# A helical minibinder against a CENP-V/GFA domain protein

The surface in question belongs to a CENP-V/GFA domain-containing protein from Alphaproteobacteria. It combines a few strand residues with several loops, and mixes methionine, isoleucine and aromatic side chains with charged ones.

Target sequence: MKIEGGCYCKGVRYRAEGEPIMRAECYCRECQYITGGGNLMMIAMPSSGFEITKGAVKDYKRADLPNGVTRQFCPECGTHLFTRAPGFDIAVIIKLGTLDDLSLYGKADSANYVCDAQPYHRLPDDMPRFQKWMHD

Starting binder, 75 residues: NREMRALMQEASRMFDILMAIDDDDVQIKAFILYVRANRVDFDAKKEGASEELLEEMREIIDEMKQVLADYEARQ

Folding the sequences together gives this model.
Amino acid sequence: MKIEGGCYCKGVRYRAEGEPIMRAECYCRECQYITGGGNLMMIAMPSSGFEITKGAVKDYKRADLPNGVTRQFCPECGTHLFTRAPGFDIAVIIKLGTLDDLSLYGKADSANYVCDAQPYHRLPDDMPRFQKWMHD
Amino acid sequence: NREMRALMQEASRMFDILMAIDDDDVQIKAFILYVRANRVDFDAKKEGASEELLEEMREIIDEMKQVLADYEARQ
């Protein structure tokens, strides 16, 4: 699979190649903050096929979470593009909305952290649901 | 349902091969197969698969989950 994408202002561009590791919907509280109360839709791609081709991202990691993820976003327009998880260096987690061709997403493999879902969320009926991660 | 059983059995075979290799990159690929197996199980249930097939799939998924847990405990 070949993915190209970038932020809303087009100042950050990227490409990713390889077999998708997973597609997920996440309802955790951090994802709610990032999306303005929604879920976060993501595709994990191999880091070996990933490259930022234009611009640079800014990193944010919560200082109060020693094993927290690093969130990467465009410093100009604020679009969140990537997540980097500690101990998961072989993957880059790409935010779905940054893909140039959204038809490449297809369908998520699972809905995760549904224990954090709010009453206004409409959880999918067409995929496995997990209270936290798939091992719950 | 014959097609779904074949998909689950292939995933289980590939998972066992990958878990025999002691390598962190292989662990991630085994996780991908575990994700895929959960999808096949969900689809089989939605399509009204026989209780026999559903039990077979749950046993495979439970075995994969246990193998992942045992590997993690050896780290």

All structures and changes in binding described here were predicted by a computer model, and none was observed experimentally. The starting binder could not be placed on the target with confidence. Each variant carried one binder mutation and was compared with the incumbent, the best design up to that point.

## 1. Val35His

Val35His, in the binder's second helix, ranked higher than the starting design and became the incumbent. The binder now had a credible pose, with His35 resting against the target's Met22, Asp109 and Met134. A partly polar ring could suit this mix of methionines and a carboxylate, though there were no reliable valine contacts to compare.

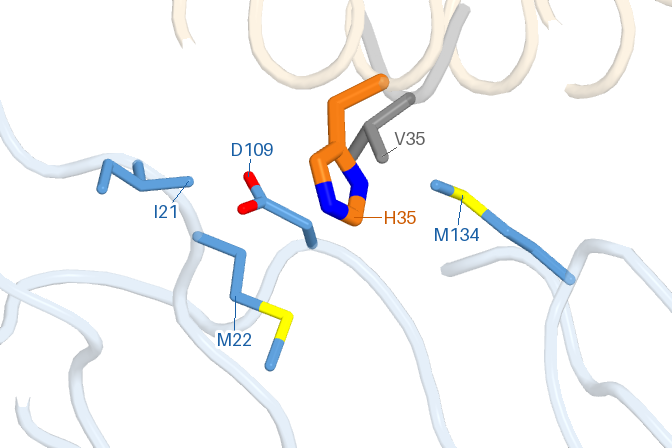
Val35His beside target Ile21, Met22, Asp109 and Met134, with the old side chain in gray, the new one in orange and target residues in blue. Each close-up shows one of several predicted models, with close polar atoms joined by dashes; the text follows the consensus of the predictions, so the two can differ.

## 2. Phe42Asn

Phe42Asn, further along the same helix, ranked lower. The phenylalanine had lain against the target loop of Asp126, Met127 and Pro128, and with asparagine the model no longer placed the binder reliably. A small amide is probably a poor substitute for a broad ring against proline and methionine.

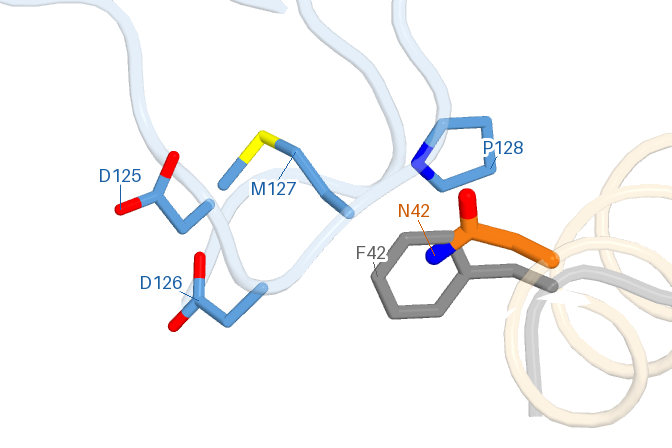
Phe42Asn with target residues Asp125 to Pro128.

## 3. Phe15Ile

In the first helix, Phe15Ile left the ranking about where it was. Phe15 had touched the target's Met134 and His135, whereas isoleucine found no lasting partner and the pose shifted. Binder Asp16 lost target His135 and binder Asp24 lost target Ile90, but the binder's Ile28, Phe31 and Ile32 picked up target Phe88, Trp133 and Ile21, respectively. These gains may have offset the losses, and Phe15 stayed.

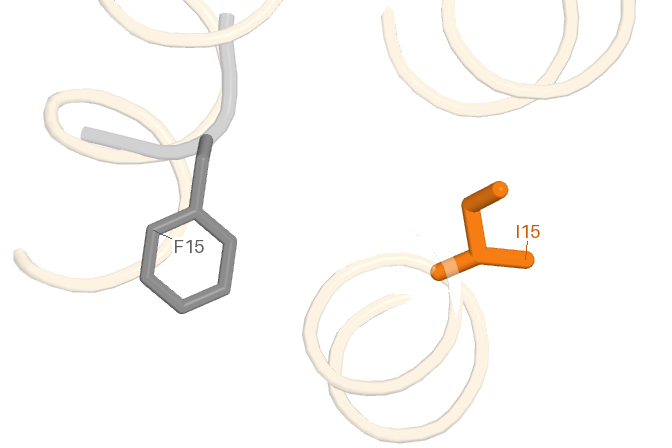
Phe15Ile, with the old binder laid onto the new pose and no target residue near enough to be drawn.

## 4. Asn38Gly

Asn38Gly, in the second helix, ranked level with the incumbent and was not kept. Asparagine had leaned on the target's Phe130, while glycine only grazed Pro128 and Met134. Some packing on target Met134 and His135 disappeared elsewhere, and binder Ile32 reached target Ile21. The asparagine side chain appeared dispensable.

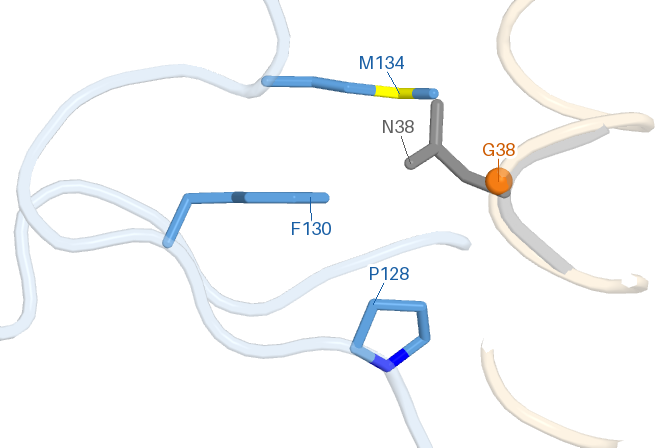
Asn38Gly among target Pro128, Phe130 and Met134.

## 5. Ile32Lys

The ranking hardly moved with Ile32Lys, also in the second helix. Lysine kept isoleucine's packing against the target's Glu19 and added a salt bridge to it, while binder Ile28 lost target Ile90. Exposed ion pairs often yield little because both partners are already well hydrated, which may have applied here. Isoleucine was retained.

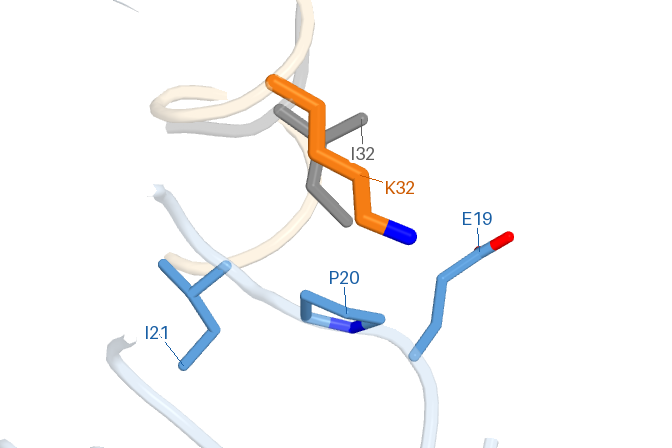
Ile32Lys next to target Glu19, Pro20 and Ile21.

## 6. Met19Arg

Met19Arg, in the first helix, ranked higher and joined His35 in the new incumbent. Methionine had made no consistent contact, but arginine lay against the target's His135, a contact that binder Asp16 gave up. Binder Ile32 also gained target Ile21. Arginine's reach and flat guanidinium group plausibly suit an imidazole ring.

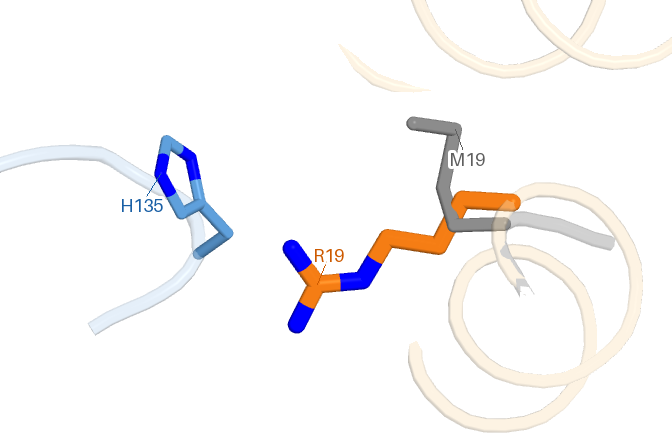
Met19Arg with target His135.

## 7. Phe31Val

With Phe31Val, the design ranked lower. From the second helix, the phenylalanine had spanned the target's Ile21, Phe88 and Met134, and valine reached only Ile21. Hydrophobic character alone was evidently not enough, and the patch seemed to need a side chain large enough to bridge it.

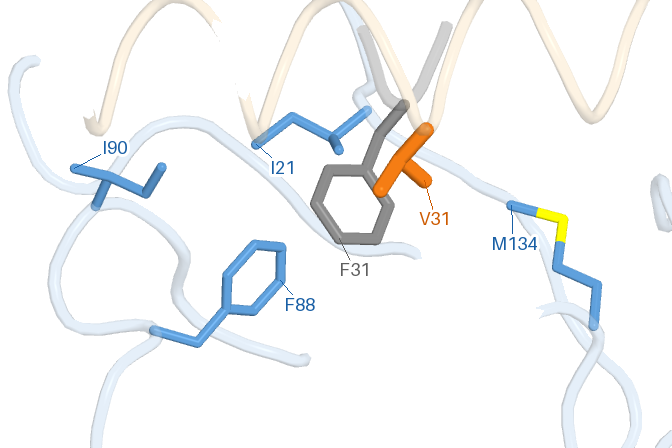
Phe31Val facing target Ile21, Phe88, Ile90 and Met134.

## 8. Arg39Gly

Arg39Gly also ranked below the incumbent. This second-helix arginine had been near the target's Lys107, so removing it relieved a like-charge pairing. However, glycine merely brushed target Pro128, and binder Asn38 lost target Phe130. Lost side-chain bulk or a more flexible helix may have outweighed any electrostatic relief.

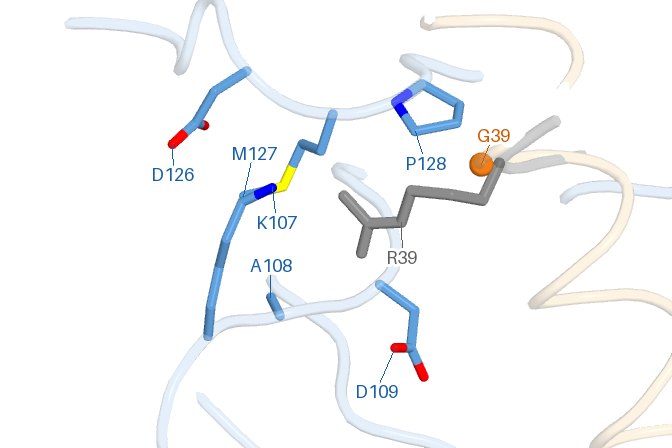
Arg39Gly between target Lys107 to Asp109 and Asp126 to Pro128.

## 9. Lys46Leu

Lys46Leu, late in the second helix, ranked far lower. Lysine had donated a hydrogen bond to the backbone of the target's Asp125. Leucine, whose side chain cannot do that, made no stable contact, and binder Phe15 also lost target Met134. A positively charged donor probably suited this acidic stretch of loop.

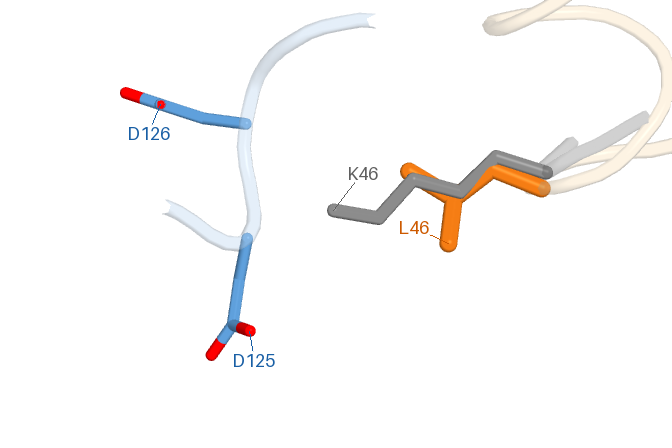
Lys46Leu near target Asp125 and Asp126.

## 10. Lys46Asp

At the same position, Lys46Asp ranked lower. Aspartate likewise lost the bond to target Asp125 and found no replacement, though binder Asp16 regained packing on target His135. Both results fit a role for lysine as a donor. The contacts did not clearly explain why a negative charge beside an acidic loop cost less than leucine.

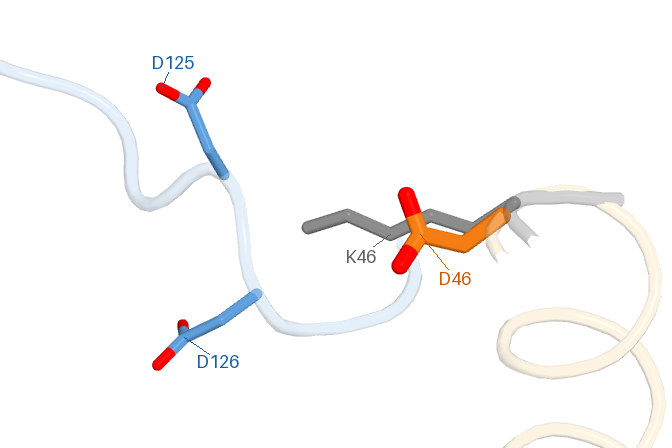
Lys46Asp near target Asp125 and Asp126.

## 11. Ile32Arg

Ile32Arg ranked neither higher nor lower, so isoleucine stayed again. It had been packing against the target's Glu19 and Ile21. Arginine kept Glu19, gave up Ile21 and hydrogen-bonded to the backbone of Glu19 and Pro20. As with lysine, new polar contacts brought no net gain, suggesting a tolerant position at the interface edge.

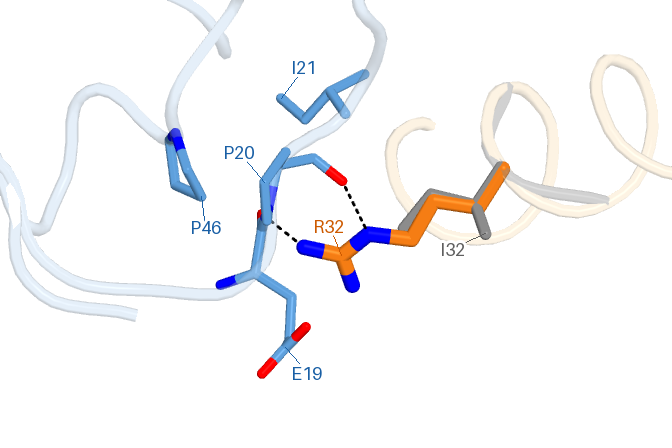
Ile32Arg with target Glu19, Pro20, Ile21 and Pro46.

## 12. Tyr34Gln

Tyr34Gln, in the second helix, dropped the design far down the ranking. Tyrosine had rested on the target's Met134, and glutamine left the binder without a dependable pose. Aromatic rings pair well with methionine sulfur, and a flexible amide presumably could not offer the same surface.

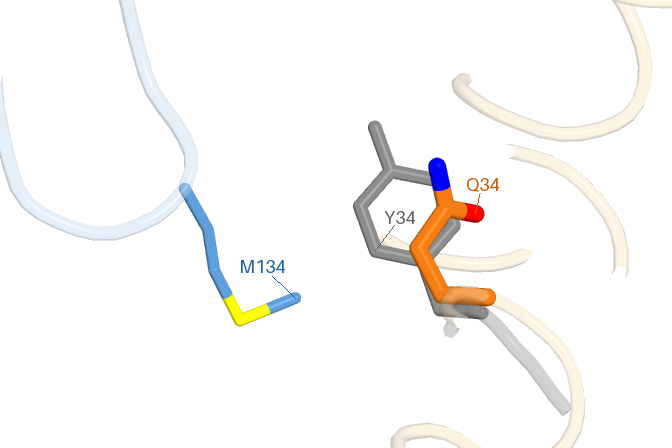
Tyr34Gln beside target Met134.

## 13. Asn38Ile

Asn38Ile ranked far lower. Isoleucine extended asparagine's contact with target Phe130 to Pro128 and Met134, and binder Tyr34 gained packing on target His135 and a hydrogen bond to the Met134 backbone. In the first helix, however, Phe15 lost target Met134 and His135, and Arg19 lost His135. Since glycine had been tolerated, the branched side chain may have wedged the interface into a poorer arrangement despite its extra local packing.

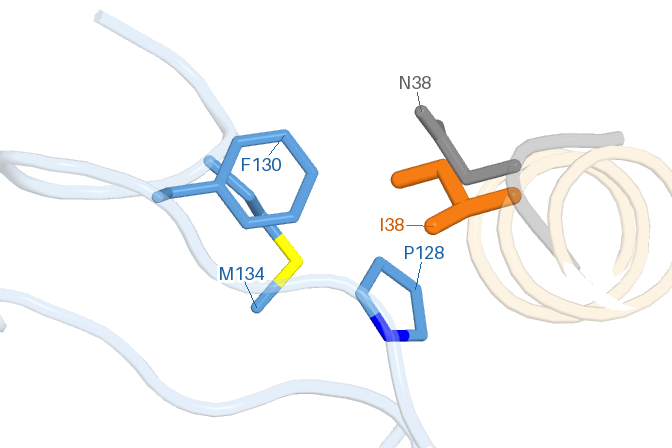
Asn38Ile among target Pro128, Phe130 and Met134.

## 14. Asp24Lys

Reversing a charge early in the second helix, Asp24Lys made no real difference to the ranking and was dropped. Both side chains touched the target's Ile90, which has no charge to favor either. At target His135, binder Asp16 and Tyr34 gained contacts while Arg19 lost its packing.

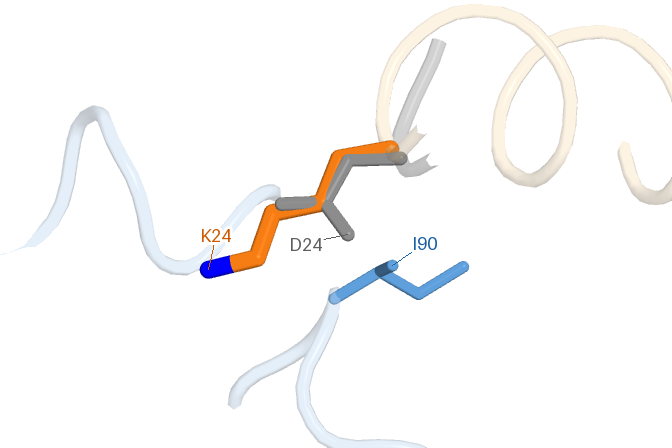
Asp24Lys against target Ile90.

## 15. Phe42Met

Phe42Met ranked far below the incumbent. Phenylalanine's seat on target Asp126, Met127 and Pro128 gave way to an uncertain pose, as it had with asparagine. Methionine is sizeable and hydrophobic, so the result pointed to the ring's flat, rigid shape as the likely requirement.

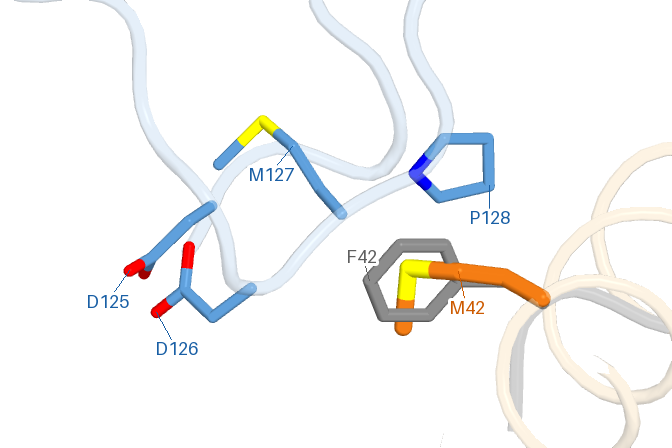
Phe42Met with target residues Asp125 to Pro128.

## 16. His35Val

His35Val, restoring the original residue, ranked far higher and became the incumbent. Valine touched the same target residues as histidine: Met22, Asp109 and Met134. Around it, binder Phe31 gained target Met22, while at target His135, Asp16 gained packing and Tyr34 a hydrogen bond. Binder Phe15 lost target Met134, and Arg19 lost its packing on His135.

The smaller side chain may have let the helix settle more snugly. Yet histidine had ranked higher when binder position 19 was methionine, so the preference depended on context, for reasons the contacts did not settle.

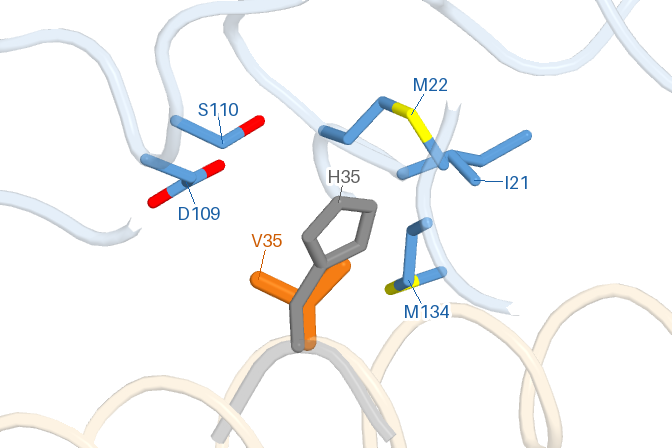
His35Val with target Ile21, Met22, Asp109, Ser110 and Met134.

## 17. Phe42Leu

Phe42Leu ranked far lower. Leucine held on to the target's Met127 and Pro128 but lost phenylalanine's contact with Asp126. Binder Asp16 also let go of target His135, and Arg19 rearranged to pack on that residue and bond to its backbone. Like asparagine and methionine, leucine apparently could not replace the aromatic face.

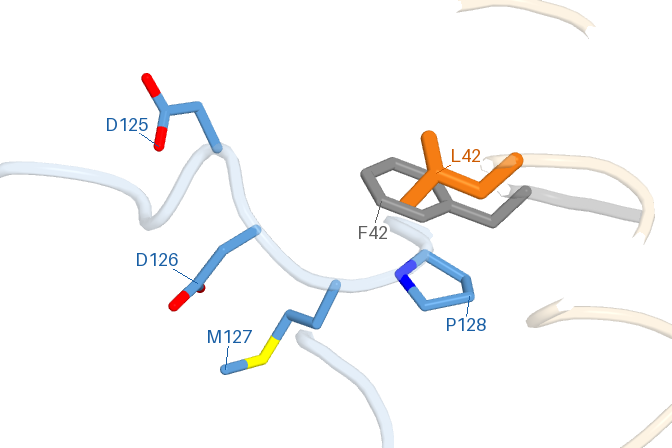
Phe42Leu with target residues Asp125 to Pro128.

## The resulting design

The best design was variant 16: NREMRALMQEASRMFDILRAIDDDDVQIKAFILYVRANRVDFDAKKEGASEELLEEMREIIDEMKQVLADYEARQ

It ranked far higher than the start and had a confidently predicted interface. Because position 35 had returned to valine, Met19Arg was the only net mutation, which ties the predicted gain to that change. In this model, Arg19 hydrogen-bonded to target His135, and Arg39 to the backbone of target Asp126.

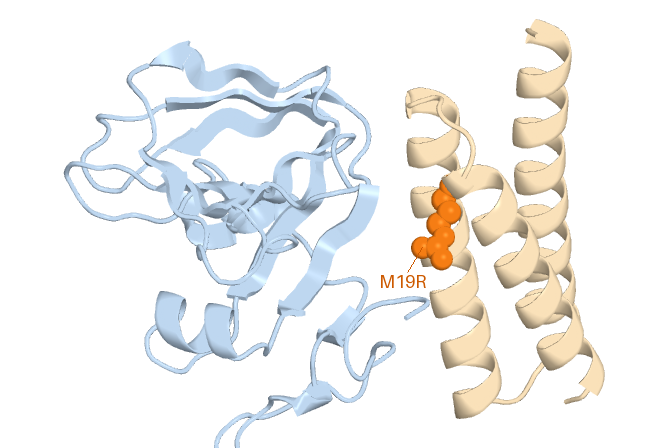
The final complex, with the target in pale blue, the binder in pale orange and Arg19, the side chain that differs from the start, as orange spheres.

## What this target wants from a binder

The predictions favor a helix presenting aromatic rings: Phe31 across the target's hydrophobic patch around Ile21, Phe88 and Met134, Tyr34 against Met134 and His135, and Phe42 on the Asp126 to Pro128 loop. From the neighboring helix, they favor Arg19 reaching target His135, which binder Ser12, Phe15 and Asp16 also contact. With Arg19 present, compact valine is preferred at binder position 35.

The binder's Arg39 and Lys46 are worth keeping, although Lys46 made no steady contact in the final model. Binder positions 15, 24 and 32 tolerated the substitutions tried, and position 38 accepted asparagine or glycine.

The predictions argue against non-aromatic replacements at binder positions 31, 34 and 42, isoleucine at 38, glycine at 39, and leucine or aspartate at 46. They also caution against counting on an added salt bridge or extra local packing alone to improve predicted binding.